The starting design is a 126-residue nanobody directed at a T9SS type A sorting domain-containing protein from Flavobacterium, and it has no well-defined position on that target. All structures and outcomes here are computed by a model, and none has been tested experimentally.

Target sequence: MSFDVQVAIALSPNPSNGELIKINSNLELDVIELYAVNGQLVQKIEQPTRVGEVYELKNLEKGFYLAKITTGAQSVIKKIIVQ

Starting nanobody: QVQLVESGGGSVQAGGSLRLSCAASGNTFRILSIGWFRQAPGKEREGVAALILIDDYIYYADSVKGRFTVSLDNAKNTVYLQMNSLKPEDTALYYCAAMVIRYLSGSGGFEIEAYWGQGTQVTVSA

Predicted starting complex, target first:
């Protein structure tokens, strides 16, 4: 995983109440995959829509998630906490 | 690729304590997180606590916060769940699970895979 891509993608709020989490990046993201702590793929967004530099995740239930975010040939892992 | 073995379950009276262990073996350096789940009869499986190895963050479910503590013994590749002030509603089959990264051959890509232990029973009597 590239360290530069890791810094270029920021999620807020985190922790979140789950209604809306914004992914801020000037990168074009190809795929966003959300995995629950049990390894289950909860949501997969291909070619996500960006408004400005913001992508949106909505209506997540309480819990812990790992987001695999892919841009070009690179992927990064981000944690998401919904409480 | 990764094997998880739970131990430490048993029966205890309310207010008691138990310590669960999740011993990991295999390609343990590829583990991203190790978490504890539980399933009571007639209920959905729920997350209890997790250790996120990327930044050493520890997550606890609201129902156990302040009573349960996760710890790691790196030398033994073992994650512990210390359960204090146990209540009858904590009765469940407890599983550990790990999210593991698997790099794809011939590319820079990877997959995330889940590995599960067999489960260990915890029974808390009134």
């Amino acid at each position: 995983m590239s360290f530069d891509v890791q810094v270029a993608i920021a999620l807020s709020p985190n922790p979140s109440n789950g209604e809306l989490i914004k992914i801020n990046s000037n990168l074009e993201l190809d795929v966003i995959e959300l995995y629950a702590v049990n390894g289950q793929l909860v949501q997969k967004i291909e070619q996500p829509t960006r408004v400005g530099e913001v992508y949106e995740l909505k209506n997540l239930e309480k819990g812990f998630y790992l987001a695999k975010i892919t841009t070009g040939a690179q992927s990064v892992i981000k944690k998401i906490i919904v409480q | 690729q990764v094997q998880l073995v739970e131990s430490g379950g048993g029966s205890v009276q309310a207010g008691g304590s138990l310590r669960l262990s999740c011993a990991a073996s295999g390609n343990t350096f590829r583990i991203l997180s190790i978490g504890w789940f539980r399933q009571a009869p007639g209920k959905e499986r729920e997350g209890v606590a997790a250790l996120i190895l990327i930044d050493d963050y520890i997550y606890y479910a609201d129902s156990v916060k302040g009573r349960f503590t996760v710890s790691l013994d790196n030398a033994k590749n073992t994650v512990y769940l210390q359960m204090n002030s146990l209540k009858p509603e904590d009765t469940a089959l407890y599983y550990c699970a790990a999210m593991v990264i698997r790099y794809l051959s011939g590319s820079g890509g990877f997959e995330i895979e889940a590995y599960w232990g067999q489960g260990t029973q915890v029974t808390v009597s009134a």

Numbering runs sequentially along each chain, with no antibody scheme. Every change is made to the nanobody, and each design is compared with the baseline, the best design up to that point.

Y59F, in CDR2, is expected to make little difference. It removes only the ring's hydroxyl, and the nanobody's placement is uncertain with either residue. The starting design remains the baseline.

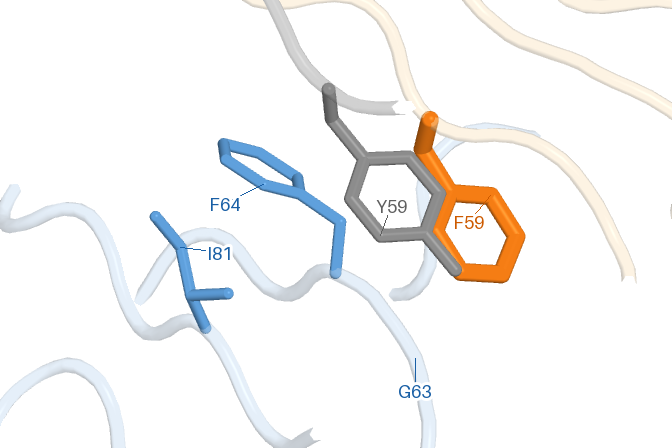
Y59F with target Gly63, Phe64 and Ile81, showing the old side chain in gray, the new one in orange and target residues in blue. The close-ups each come from a single predicted structure, whose polar contacts are dashed; the description keeps to bonds found in a majority of the models.

Y59H with F110I, in CDR3, is expected to hurt. One ring becomes smaller and more polar, and the other gives way to a branched aliphatic side chain. With no reliable pose before or after, contacts cannot explain the loss.

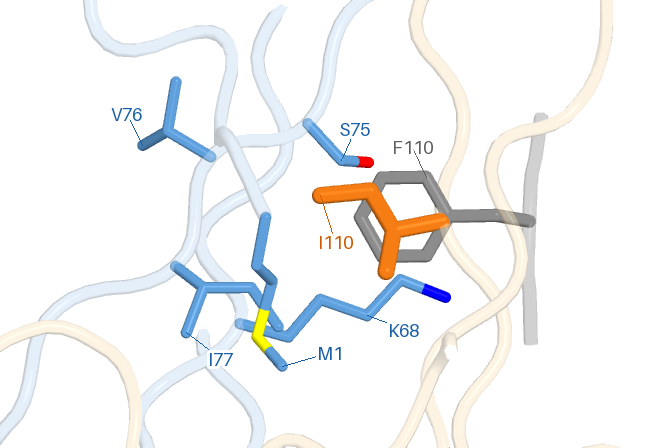
F110I with target Lys68, Ser75, Val76 and Ile77.

L53S in CDR2 and I101R in CDR3 together are predicted to stabilize the complex, and they become part of the baseline. The nanobody now settles against the target's strands. Yet its Ser53 makes no consistent contact and its Arg101 only grazes target Ile77. Replacing two hydrophobic residues may favor a different loop arrangement, but the contacts do not show why, or which change matters.

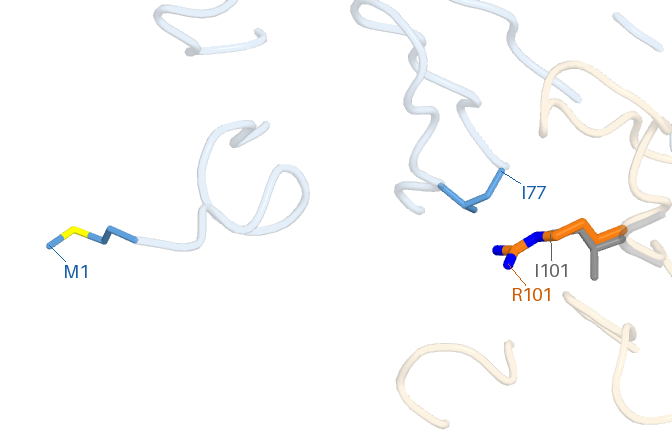
I101R with target Met1 and Ile77.

Y57Q makes the nanobody less likely to bind, by the model. Its Tyr57, in CDR2, lies against target Lys79 and Ile81, and with glutamine the pose becomes uncertain. A broad ring probably covers the isoleucine and the lysine's hydrocarbon stem better than a flexible amide can.

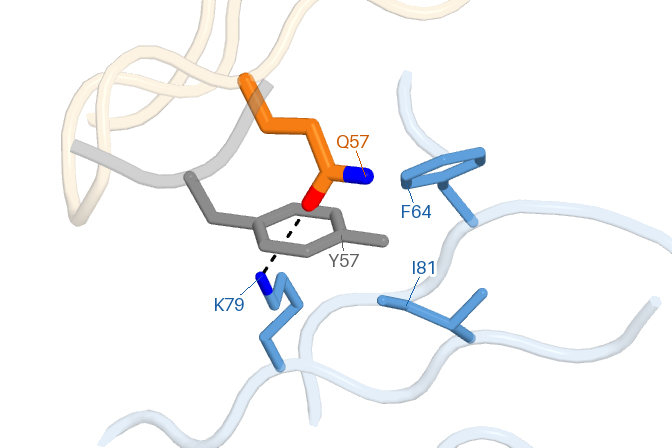
Y57Q with target Phe64, Lys79 and Ile81.

Y59S with F110W leaves the prediction about level, so neither is kept. Serine gives up the tyrosine's packing on target Gly63 and Phe64, while the nanobody's Tyr57 picks up contact with Phe64. Tryptophan does what Phe110 did, resting on target Lys68, Ser75 and Ile77 and keeping the backbone hydrogen bond to Lys68. That site seems to accept a larger ring, though the two changes could be offsetting each other.

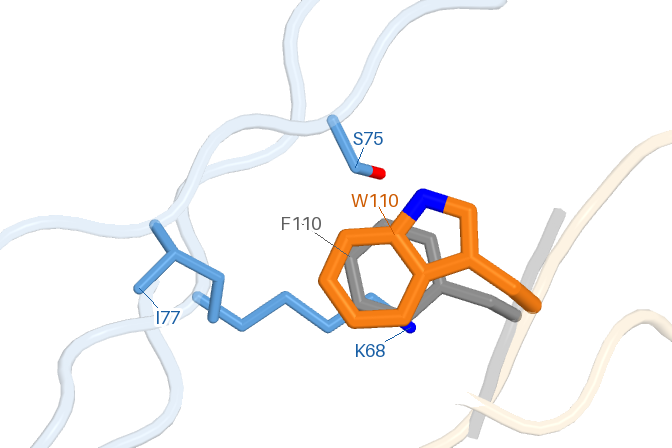
F110W with target Lys68, Ser75 and Ile77.

I52V with Y59N is predicted to destabilize the complex. Both original CDR2 side chains touch target Phe64, and once both are shortened the nanobody has no dependable placement. Thinner cover over that ring is a plausible cause, but the previous design tolerated serine at 59, so losing the tyrosine may not be enough to explain it.

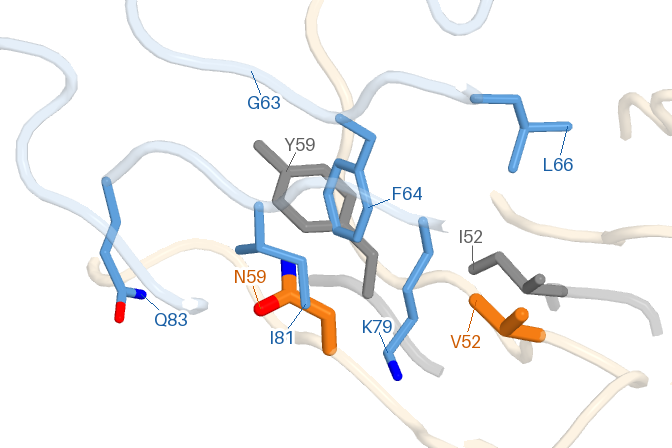
Y59N and I52V with target Gly63, Phe64 and Leu66.

M99F is expected to hurt. The nanobody's Met99, in CDR3, fits against target Ala36, Val37, Gly39, Phe64 and Leu66, whereas phenylalanine leaves the pose unresolved. Both are hydrophobic, so shape is the likelier problem: a rigid ring may not fit where a flexible chain does.

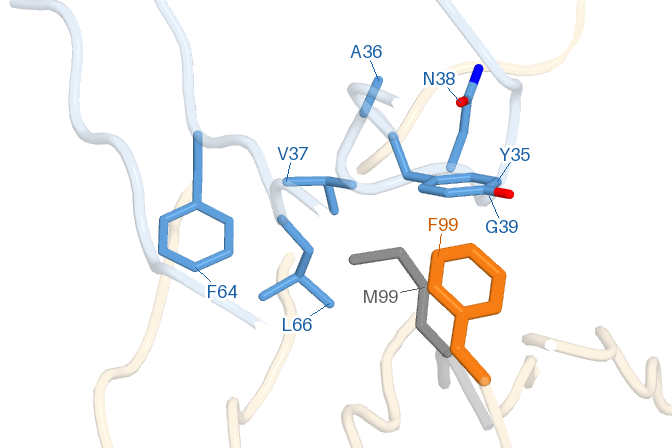
M99F with target Ala36, Val37, Gly39, Phe64 and Leu66.

With Y57E and F110M, the model finds binding less likely. The nanobody loses the ring on target Lys79 and Ile81 and the ring on target Lys68, Ser75 and Ile77, and no clear pose survives. Glutamate might have paired with Lys79, but nothing suggests that it makes up for the lost packing. Either change could be responsible.

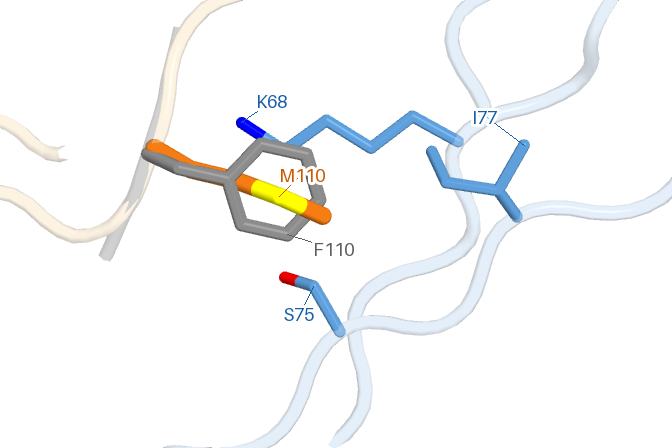
F110M with target Lys68, Ser75 and Ile77.

S33R in CDR1, combined with I54V in CDR2, is predicted to destabilize the complex severely. The nanobody's Ser33 sits at the edge of contact with target Phe64 and Leu66, and its Ile54 leans on target Ile77. Afterward the placement is undefined. A long, charged arginine seems ill suited to that hydrophobic surface, although the shorter valine may contribute.

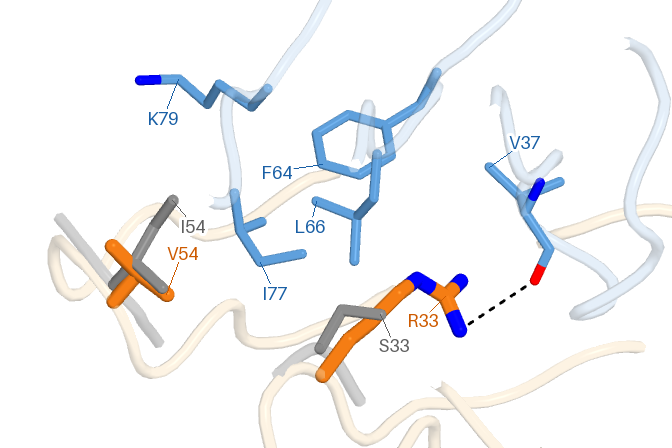
S33R and I54V with target Val37, Phe64, Leu66 and Ile77.

G109L, in CDR3, is expected to help and is carried forward. The glycine had no lasting contact, while leucine lies against target Ala73 and Gln74. Its neighbors gain too: the nanobody's Gly108 forms backbone-to-backbone hydrogen bonds with target Ala73 and Ser75, and its Phe110 reaches target Val76. Leucine probably both adds surface and restrains the loop in a shape that pairs with the target's backbone.

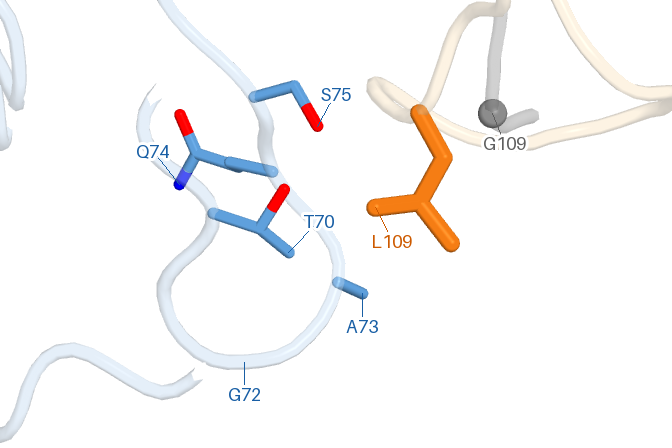
G109L with target Ala73, Gln74 and Ser75.

L109M lowers the modelled likelihood of binding, and leucine stays. Methionine touches the same target residues, Ala73 and Gln74, so the contacts do not explain the drop. Its greater flexibility may hold the loop less firmly.

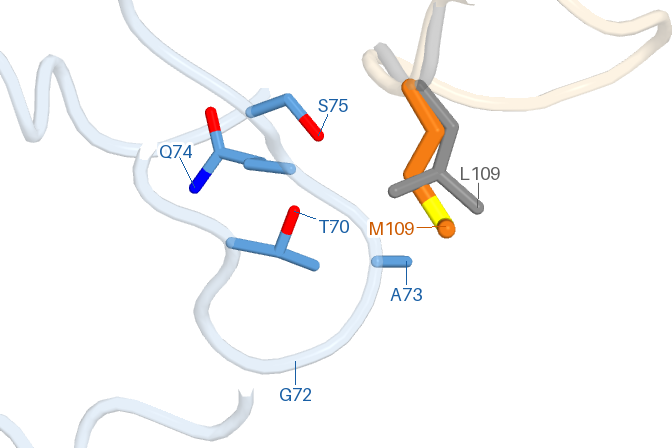
L109M with target Ala73, Gln74 and Ser75.

F110S is expected to hurt badly. The phenylalanine spans target Lys68, Ser75, Val76 and Ile77, with a backbone hydrogen bond to Lys68, and with serine the whole pose becomes doubtful. This single change points to the ring as an anchor, consistent with the tryptophan design holding level while those containing isoleucine or methionine fell back.

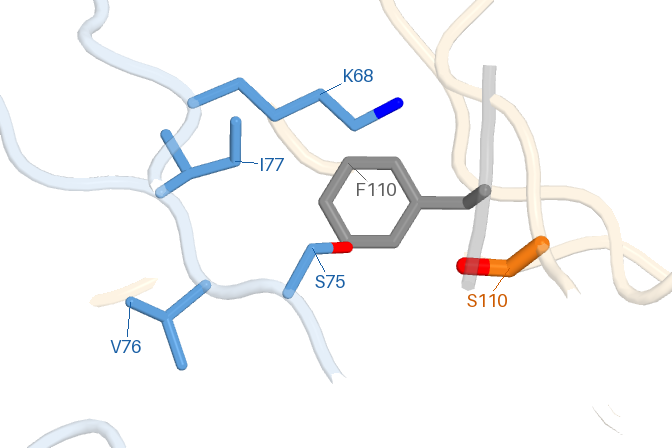
F110S with target Lys68, Ser75, Val76 and Ile77.

S33T is predicted to stabilize the complex and joins the baseline. The nanobody's serine only brushes target Val37 at this stage, whereas threonine packs against target Leu66. An extra methyl group seems enough to reach the hydrophobic surface, without the length and charge of arginine.

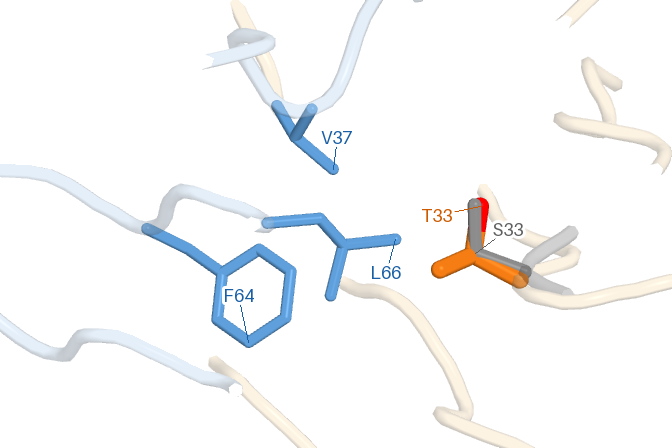
S33T with target Val37, Phe64 and Leu66.

A50W, in CDR2, makes binding more likely by the model, and it is also kept. Alanine scarcely reaches target Val37, but tryptophan sits against it. The large indole presumably fills space that the methyl group left empty.

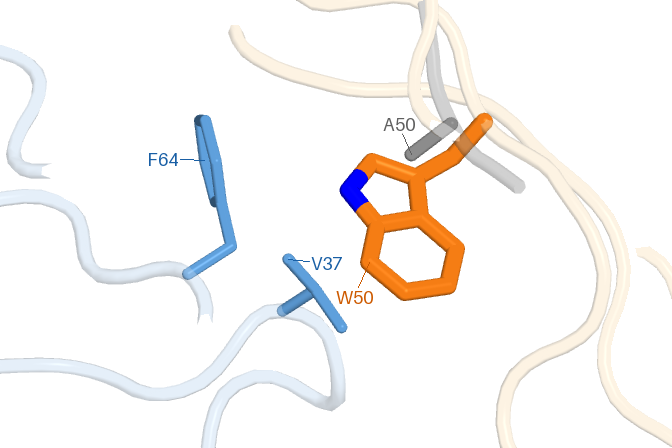
A50W with target Val37 and Phe64.

I54M has no appreciable predicted effect, so the baseline stands. In this background the isoleucine makes only glancing contact with target Ile77 and Lys79. Methionine engages Ile77 more fully, but the nanobody's Asp55 stops packing on Lys79, and the gain and loss may cancel.

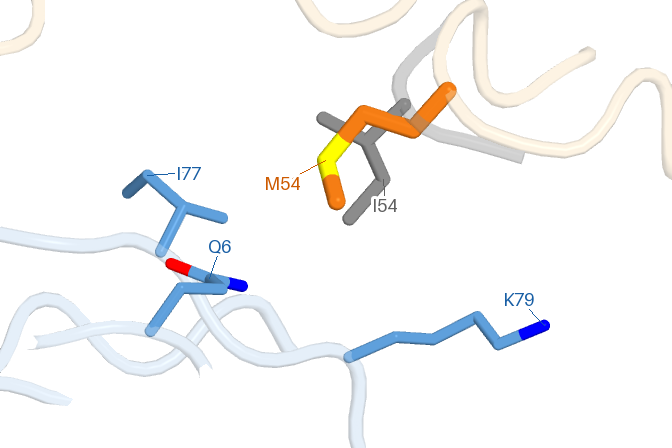
I54M with target Ile77 and Lys79.

M99Y with E111W, both in CDR3, is predicted to destabilize the complex greatly. Tyrosine hydrogen-bonds to the backbone of target Val37, Asn38 and Gly39 and packs there, but gives up methionine's contact with target Leu66. Tryptophan, like the glutamate before it, hardly meets target Lys68, and it removes a complementary charge. Elsewhere, the nanobody's Asp55 and Ile112 lose their packing on target Lys79 and Lys68, respectively. A ring at 99 may be shifting the interface despite its new hydrogen bonds, though the two changes cannot be separated.

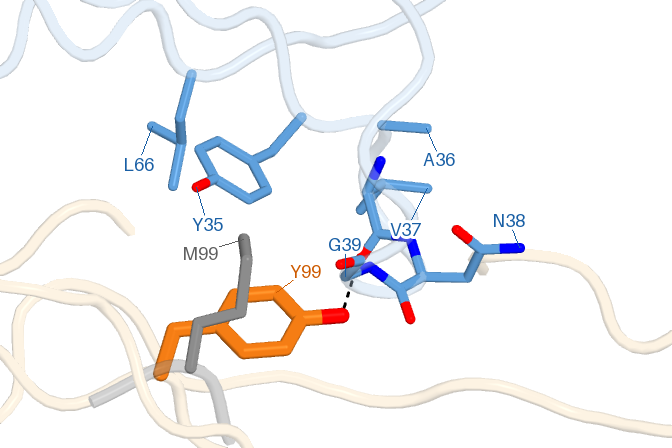
M99Y with target Val37, Asn38, Gly39 and Leu66.

Y59F with M99L is expected to help, and both are kept. Phenylalanine rests on target Phe64 as tyrosine did, and leucine retains target Val37 and Gly39 while losing Leu66. No new contact accounts for the gain, though a compact aliphatic residue and a less polar ring may suit this surface. Y59F was neutral alone, but in a design with no settled pose, so the credit cannot go to leucine by default.

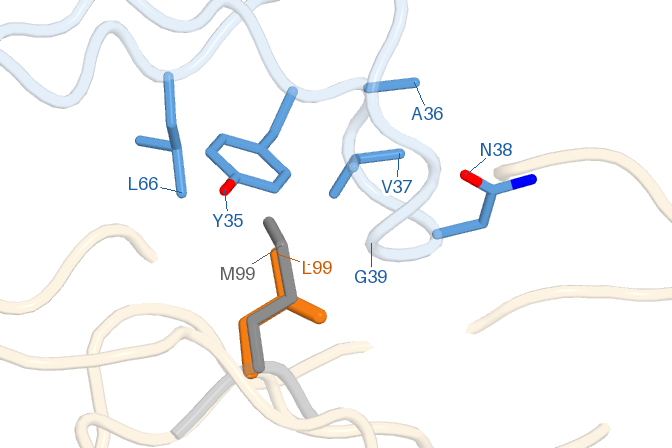
M99L with target Val37, Gly39 and Leu66.

This design is the best overall. It carries S33T, A50W, L53S, Y59F, M99L, I101R and G109L, has a confidently modelled interface, and is predicted to be far more likely to bind than the start.

Final nanobody: QVQLVESGGGSVQAGGSLRLSCAASGNTFRILTIGWFRQAPGKEREGVAWLISIDDYIFYADSVKGRFTVSLDNAKNTVYLQMNSLKPEDTALYYCAALVRRYLSGSGLFEIEAYWGQGTQVTVSA

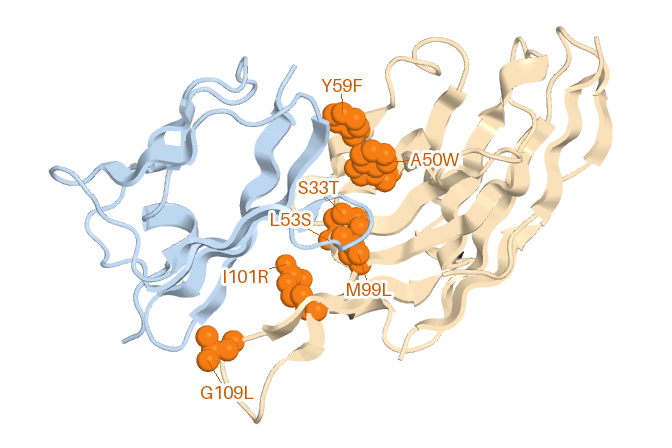
The final complex, with the target in pale blue, the nanobody in pale orange and side chains that differ from the start as orange spheres.

Against this target, the predictions favor close hydrophobic cover of Val37, Phe64 and Leu66. The nanobody supplies it with a large ring at 50, small threonine at 33 and aliphatic leucine at 99, supported by Leu32, Ile52 and Phe59. Its framework residues Phe37 and Trp116 meet target Asn38.

The predictions also favor an aromatic residue at nanobody position 110, over target Lys68, Ser75 and Ile77, and tyrosine at 57, over target Lys79 and Ile81. Leucine is preferred at 109, where it packs on target Ala73 and Gln74 while the neighboring Gly108 pairs with the target's backbone. In the final model, the nanobody's Asp55, Asp62 and Glu111 form salt bridges with target Lys79, Lys62 and Lys68, respectively, although their individual contributions are untested. Ser53 and Arg101 are worth keeping together, since the pose first appears with them.

The model disfavors small or polar replacements for the rings at 57 and 110, a ring at 99 and methionine at 109. Arginine at 33 is also suspect, though it was tried only alongside another change. New hydrogen bonds are no guarantee of a better prediction when packing is lost elsewhere.